Interviewer: The target is 30S ribosomal protein S24e: MWGEKMEIIIQEEKYNPFLKRKELKILAKHENEPTPSKEMIKNFLREKFGVDDSQIEIDFILSRVGLPESFIKAKIYDEKREVKKVEAQPTQSGEGAKQ

The starting nanobody, numbered sequentially, is: QVQLVESGGGLAQAGGSLRLSCAASGRTDSRYSAAWFRQPPGKEREFVAAGLATNGGTYYADSVKGRFTISRDNAKNTVYLQMNSLKPEDTAVYYCAALYLDPGYYNRWDFYWGQGTQVTVSS

Modelled complex:
């Protein structure tokens, strides 16, 4: 019962020197678990790469139909990006915002 | 293989404090990231706090910054969440989580959950 497990696998890690960022393809295997949230993926990225949220961009988290697997595309920037607090900023696509 | 057991939950008054504990067993490797998530009634599980293994860095959700503190006792293989200035909005089931590097691989990690402990904050 306890100790339920989600496996996180980096399938591809490439560095883009023109944009000064790592580009990651990640597979999450989450048997009997819902699609991993952005915060779970951010927690993983902080630990693996030693970066803060201003360096992380999660492009999408996509569940695979019929499988307990999700594909994640993310970016890790070399430089900390300043993120202004935008109280009224519109949400992006609604389907992609769910965690 | 890995088991996480939360304790310390219960009933508190608004403005009060509670201290949650998360004991890990099944691995003695201290190279893991610890985190706390919570699930408020009728809502999805949300991030609360994390403590990194690599440099001891800590991260908090905006809603708990300055009120909650994550800490760790490596000798006891136990992670703590000190919750001060509790609000009714903090009512939730709190889950401990651990992120371990798979010992046979450099590109695989295992994310484990505990069973959860209920925290209820009344006005």
């Amino acid at each position: 019962m306890w100790g339920e497990k989600m496996e996180i696998i980096i399938q591809e890690e490439k560095y883009n020197p023109f944009l000064k960022r790592k580009e990651l393809k990640i597979l999450a295997k989450h048997e009997n678990e819902p699609t991993p949230s952005k915060e779970m993926i951010k927690n993983f990225l902080r630990e693996k790469f030693g970066v803060d949220d201003s360096q992380i961009e999660i492009d999408f988290i996509l569940s695979r139909v019929g499988l307990p697997e999700s594909f994640i595309k993310a970016k890790i920037y070399d430089e900390k990006r300043e993120v202004k607090k935008v109280e009224a900023q519109p949400t992006q696509s609604g389907e992609g915002a769910k965690q | 293989q890995v088991q996480l057991v939360e304790s310390g939950g219960g009933l508190a008054q608004a403005g009060g404090s509670l201290r949650l504990s998360c004991a890990a067993s099944g691995r003695t490797d201290s190279r893991y990231s610890a985190a706390w998530f919570r699930q408020p009634p009728g809502k999805e599980r949300e991030f609360v706090a994390a403590g990194l293994a690599t440099n001891g860095g800590t991260y908090y959700a905006d809603s708990v910054k300055g009120r909650f503190t994550i800490s760790r006792d490596n000798a006891k293989n136990t992670v703590y969440l000190q919750m001060n200035s509790l609000k009714p909005e903090d009512t939730a089931v709190y889950y401990c989580a651990a992120l371990y590097l798979d010992p046979g691989y450099y590109n695989r990690w295992d994310f484990y959950w505990g069973q959860g402990t209920q925290v209820t904050v009344s006005s």

Designer: All structures and binding effects here are computed, not measured.

Interviewer: What does Ser33→His do in the binder's CDR1? The serine rests against target Glu47.

Designer: The mutant ranks lower and cannot be placed reliably. Histidine may be too bulky there.

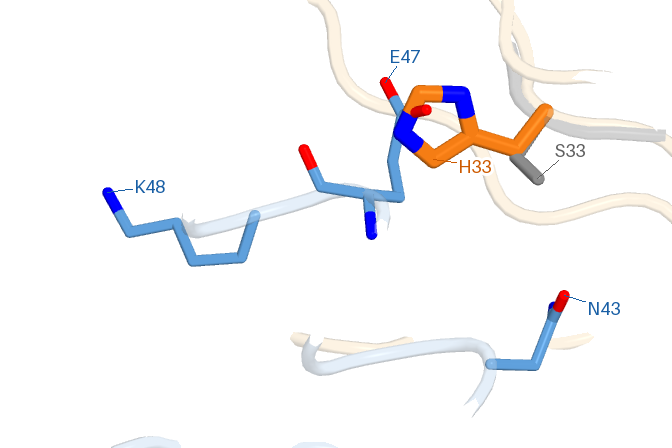
Ser33→His overlaid on the earlier pose near Asn43, Glu47 and Lys48, with the old side chain gray, the new orange and target residues blue. Only one of the repeated predictions is pictured each time, with dashes for its possible hydrogen bonds; the discussion ignores those that don't recur across predictions.

Interviewer: Next is Leu52→Ser + Thr54→Arg + Tyr106→Pro + Phe111→Tyr. In CDR2, Leu52 touches target Arg46 and Glu47, and Thr54 grazes Glu47. In CDR3, Tyr106 grazes Lys48, and Phe111 meets Met6 and Ile8.

Designer: Predicted binding is stronger, making this the working design. Ser52 hydrogen-bonds to target Glu47, Arg54 to the backbone of Glu47 and Lys48, and Tyr111 to Asn43 and Met40's backbone. Pro106 makes no lasting contact. The added bonds probably help, though no swap is isolated.

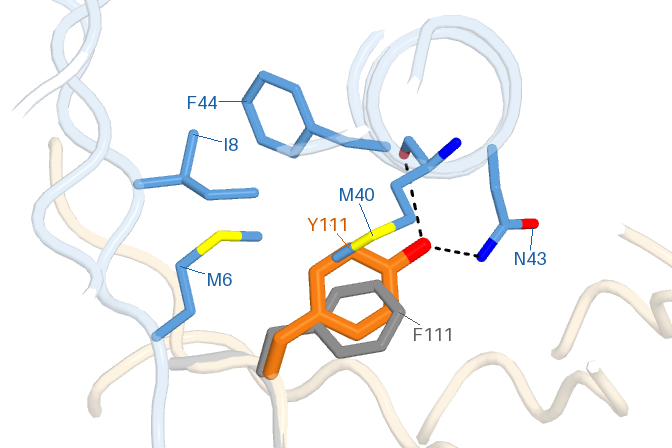
Phe111→Tyr beside target Met6, Ile8, Met40 and Asn43.

Interviewer: And Ala50→Phe + Leu99→Asp + Tyr111→Trp + Tyr112→Phe? Ala50 skims target Asn43 and Arg46, Leu99 touches Phe44 and Glu47, Tyr111 bonds to Met40 and Asn43, and Tyr112 meets Lys5.

Designer: It ranks far lower, with no dependable placement. Putting aspartate beside the target's oily Phe44 and acidic Glu47 is one plausible cause.

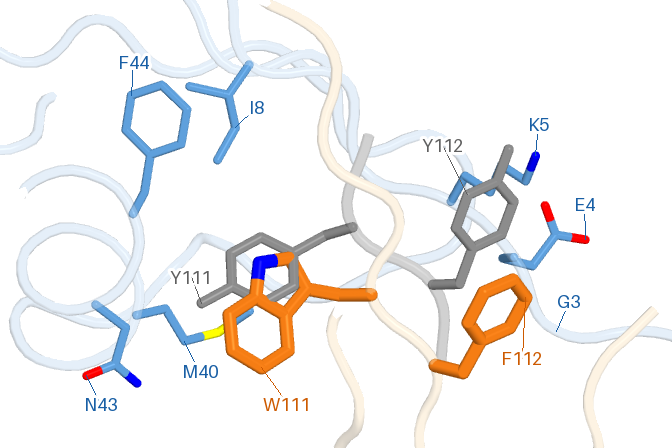
Tyr111→Trp + Tyr112→Phe near target Lys5, Met40 and Asn43.

Interviewer: What about Ser52→Leu + Arg54→Thr + Arg108→Glu + Tyr111→Phe? Ser52 and Arg54 bond to target Glu47, Tyr111 to Asn43, and Arg108 forms a salt bridge with Glu7.

Designer: Predicted binding is much weaker, and the pose is uncertain. The reversions remove hydrogen-bonding groups, while Glu108 might repel target Glu7.

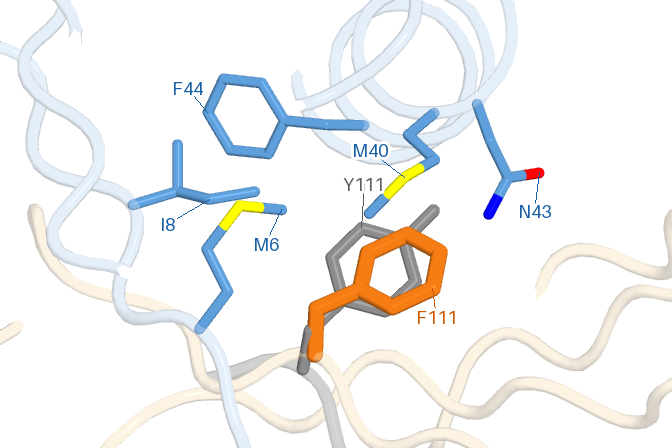
Tyr111→Phe near target Met6, Met40 and Asn43.

Interviewer: Take Trp109→Gln alone. This CDR3 tryptophan lies against target Ile10, Phe44 and Lys48.

Designer: That ranks lower. Glutamine keeps the backbone bond to target Ile8 and touches Phe44, but loses Ile10 and Lys48. A broad ring probably covers this largely nonpolar patch better.

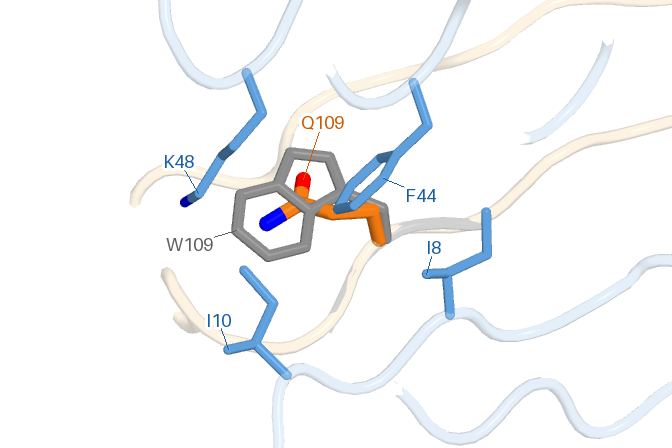
Trp109→Gln among target Ile8, Ile10, Phe44 and Lys48.

Interviewer: How about Ala34→Ser + Arg54→Thr + Tyr111→Phe? Ala34 has no regular contact, Arg54 reaches target Glu47, Lys48 and Gly50, and Tyr111 bonds to Met40 and Asn43.

Designer: Predicted binding weakens. Ser34 adds no contact. Thr54 bonds to target Glu47 but misses Lys48 and Gly50, and Phe111 loses the bonds to Met40 and Asn43. Either loss could matter.

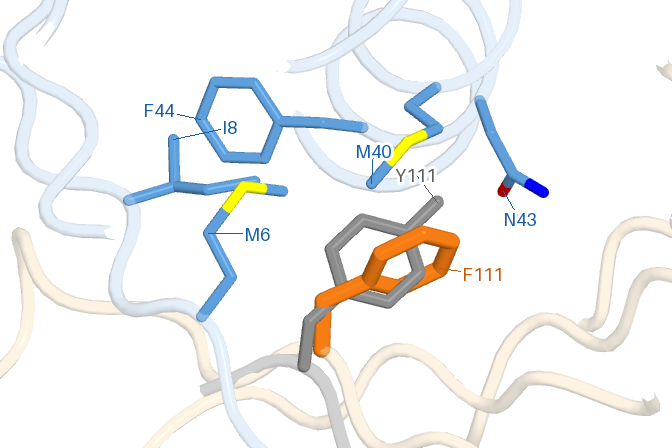
Tyr111→Phe facing target Met40 and Asn43.

Interviewer: And Leu99→Asn, where CDR3's leucine sits against target Phe44 and Glu47?

Designer: The mutant ranks lower. Asparagine only brushes Phe44, and binder Tyr111 loses its bond to target Met40. This spot seems to prefer a nonpolar side chain.

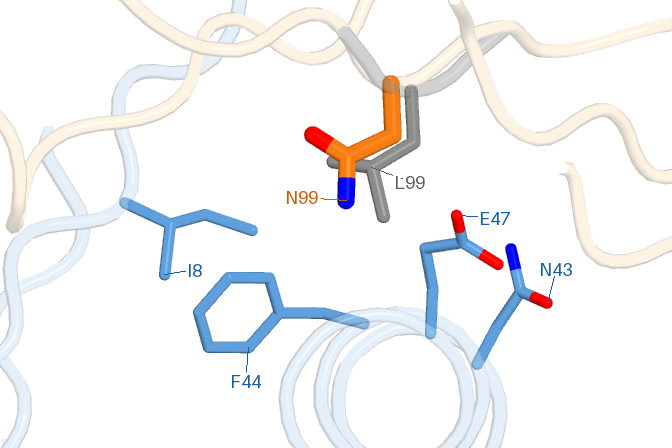
Leu99→Asn near target Phe44 and Glu47.

Interviewer: Consider Leu99→Val + Arg108→Lys + Trp109→Phe + Tyr112→Glu. Leu99 and Trp109 share target Phe44, Arg108 pairs with Glu7, and Tyr112 touches Lys5.

Designer: Predicted binding is weaker. Val99 and Phe109 still reach target Phe44, and Lys108 and Glu112 form salt bridges with Glu7 and Lys5. However, binder Tyr111 and Trp113 lose bonds to the target backbone, perhaps outweighing the charge pairing.

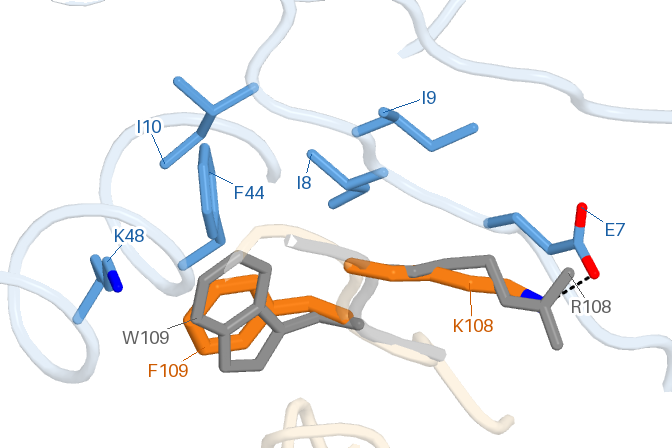
Trp109→Phe + Arg108→Lys near target Glu7, Ile9, Phe44 and Lys48.

Interviewer: What of Ser33→Thr + Ala53→Ile + Tyr59→Arg? Ser33 bonds to target Asn43, Ala53's backbone to Glu47, and Tyr59 leans on Arg46.

Designer: It ranks lower. Thr33 bonds to target Glu47 instead, and Ile53 loses the backbone bond. Arg59 gains salt bridges with Glu39 and Asp53, but its charge sits near Arg46, possibly offsetting them.

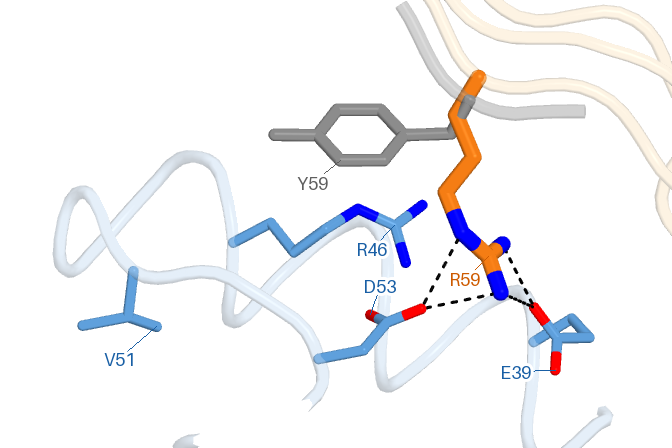
Tyr59→Arg among target Glu39, Arg46 and Asp53.

Interviewer: Now Arg54→Thr + Asn55→Gly + Tyr111→Phe. Arg54 bonds to target Glu47 and Lys48, Tyr111 to Met40 and Asn43, and Asn55 has no stable contact.

Designer: Predicted binding is far weaker, with no trustworthy pose. The same reversions cost less alongside Ala34→Ser, so glycine may additionally loosen CDR2.

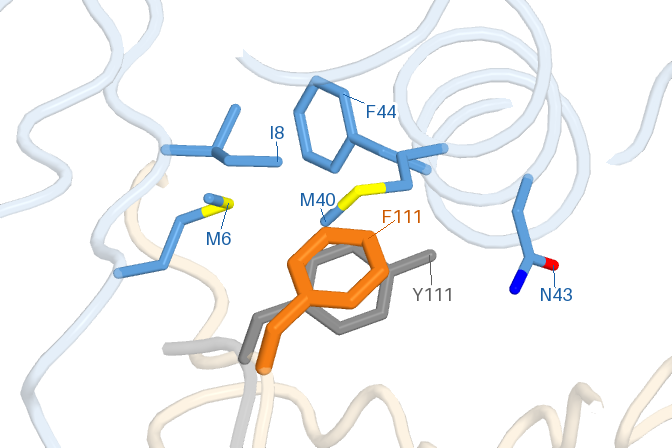
Tyr111→Phe near target Ile8, Met40 and Asn43.

Interviewer: And Ser52→Leu + Arg54→Met + Tyr59→Leu + Arg108→Asn? The original residues engage target Glu47, Lys48, Arg46 and Glu7.

Designer: This ranks far lower, its placement unresolved. Removing CDR2's polar groups along with the salt bridge may simply cost too much.

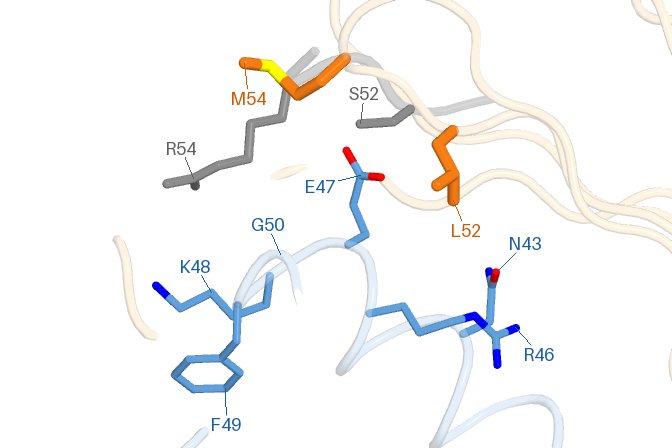
Arg54→Met + Ser52→Leu near target Arg46, Glu47 and Lys48.

Interviewer: What happens with Ser33→Val + Ala50→Leu + Arg54→Leu + Asp110→Glu? Ser33 and Ala50 border target Asn43, Arg54 holds Glu47, and Asp110 touches Lys5 near Glu7.

Designer: Predicted binding is much weaker, and no clear pose emerges. Valine and leucine side chains cannot hydrogen-bond, which may suit this polar face poorly.

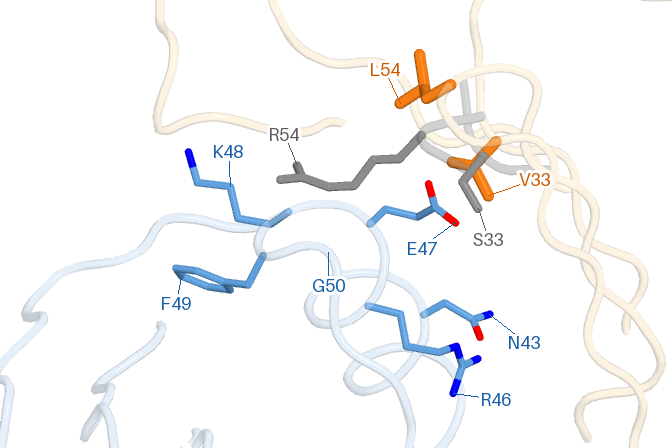
Arg54→Leu + Ser33→Val near target Asn43, Glu47 and Lys48.

Interviewer: Take Asp110→Tyr alone. The CDR3 aspartate touches target Lys5, close to the likewise negative Glu7.

Designer: It ranks higher and becomes the working design. Tyrosine lies against both, probably relieving repulsion while covering their carbon chains. Binder Pro106 also gains a backbone bond to target Lys48.

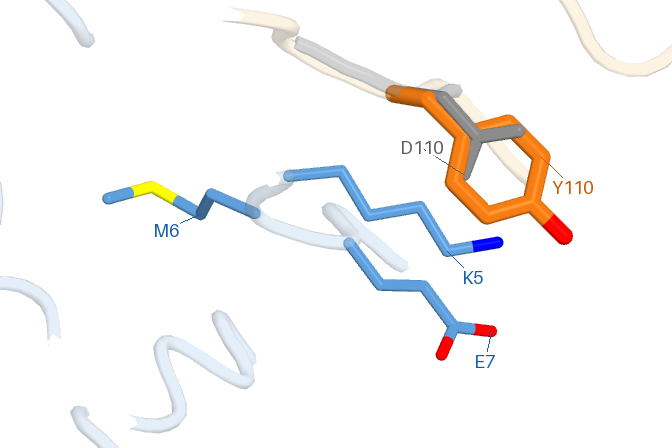
Asp110→Tyr beside target Lys5 and Glu7.

Interviewer: Then Ser33→Pro + Ala53→Ile + Tyr59→Phe + Leu99→Phe? Ser33 bonds to target Asn43, Ala53 to Glu47, Tyr59 meets Arg46, and Leu99 meets Phe44 and Glu47.

Designer: The mutant ranks far lower. Pro33 loses touch with the target, while the others keep their contacts and Phe99 adds Asn43. Proline may distort CDR1, but the contacts alone hardly explain so large a drop.

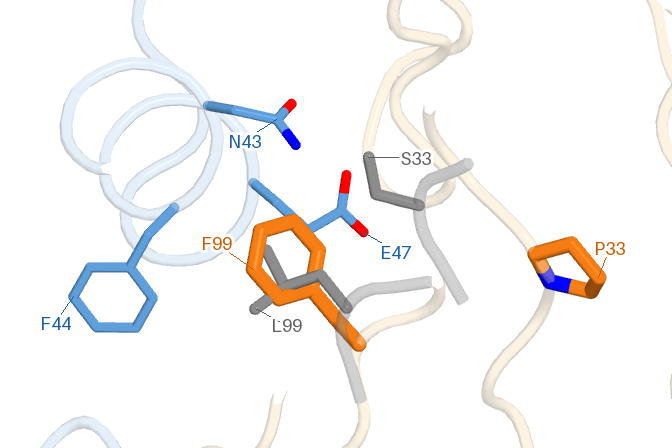
Leu99→Phe + Ser33→Pro near target Asn43, Phe44 and Glu47.

Interviewer: How about Leu101→Pro + Arg108→Lys + Trp109→Tyr, all in CDR3? Leu101 has no consistent contact, Arg108 pairs with target Glu7, and Trp109 touches Phe44, Glu47 and Lys48.

Designer: Predicted binding is stronger, so the working design takes these swaps. Lys108 trades the salt bridge for contact with target Ile9, Tyr109 keeps Phe44 and Lys48, and binder Asn107 gains a bond to Lys48. Pro101 stays off the target but might stiffen the loop. The credit cannot be divided.

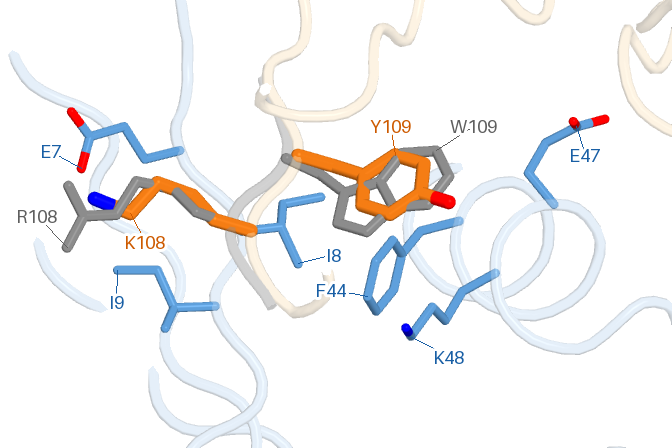
Trp109→Tyr + Arg108→Lys near target Glu7, Ile9, Phe44 and Lys48.

Interviewer: And Ser33→Ala + Gly57→Arg + Tyr109→Lys + Tyr111→Trp? Ser33 and Tyr111 bond to target Asn43, Tyr109 covers Phe44 and Lys48, and Gly57 has no lasting contact.

Designer: It ranks lower, and the pose moves. Ala33 and Trp111 drop the bonds to target Asn43, Arg57 finds no partner, and Lys109 keeps its contacts, adding Glu47, but lacks a ring. The lost bonds or ring may be responsible.

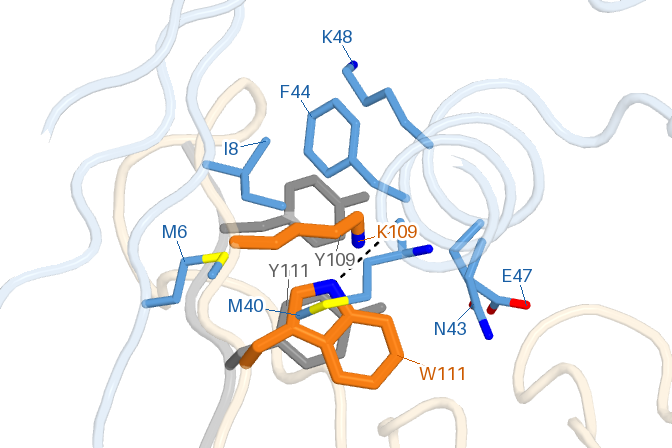
Tyr111→Trp + Tyr109→Lys near target Met40, Asn43, Phe44 and Lys48.

Interviewer: What about Tyr109→Phe + Tyr110→Asp + Tyr112→Arg? These tyrosines touch target Phe44 and Lys48, Lys5 and Glu7, and Lys5, respectively.

Designer: Predicted binding is weaker. Phe109 keeps its contacts, but binder Asn107 loses its bond to target Lys48. Asp110 sits near Glu7 and Arg112 near Lys5, so like charges probably hurt.

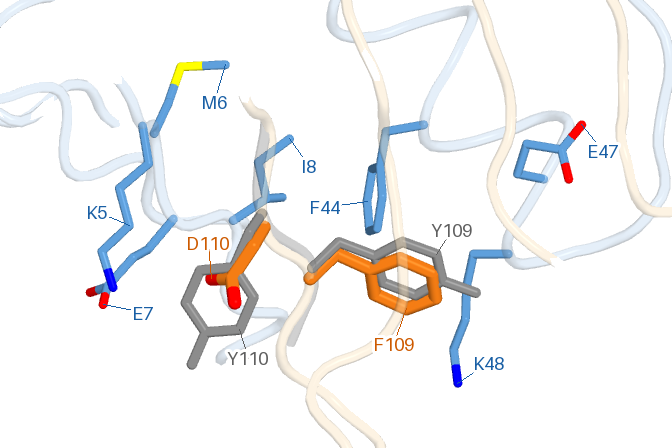
Tyr109→Phe + Tyr110→Asp near target Lys5, Glu7, Phe44 and Lys48.

Interviewer: Which design is best overall?

Designer: The working design, carrying Leu52→Ser + Thr54→Arg + Leu101→Pro + Tyr106→Pro + Arg108→Lys + Trp109→Tyr + Asp110→Tyr + Phe111→Tyr. It ranks far higher than the start, and its modelled interface is confident.

Its sequence is: QVQLVESGGGLAQAGGSLRLSCAASGRTDSRYSAAWFRQPPGKEREFVAAGSARNGGTYYADSVKGRFTISRDNAKNTVYLQMNSLKPEDTAVYYCAALYPDPGYPNKYYYYWGQGTQVTVSS

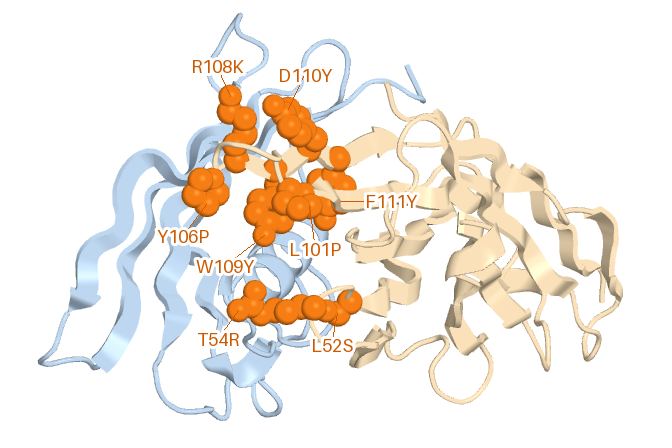
The final complex, target pale blue and binder pale orange, with changed side chains as orange spheres.

Interviewer: What does this target want from a binder?

Designer: The predictions favor a CDR3 whose backbone pairs, through positions 107, 109 and 111, with the target strand at Ile10, Ile8 and Met6. They favor leucine at 99 and an aromatic ring at 109 against target Phe44, tyrosine at 110 over Lys5 and Glu7, and tyrosine at 111 bonding to Met40 and Asn43.

Along the target helix, they favor small, polar serines at binder 33 and 52 and arginine at 54, bonding to Asn43, Glu47 and Lys48, though the support for 52, 54 and 111 comes from combined swaps. They argue against bulk at 33, polar replacements at 99, oily replacements for CDR2's hydrogen bonders, and like charges beside target Glu7 or Lys5.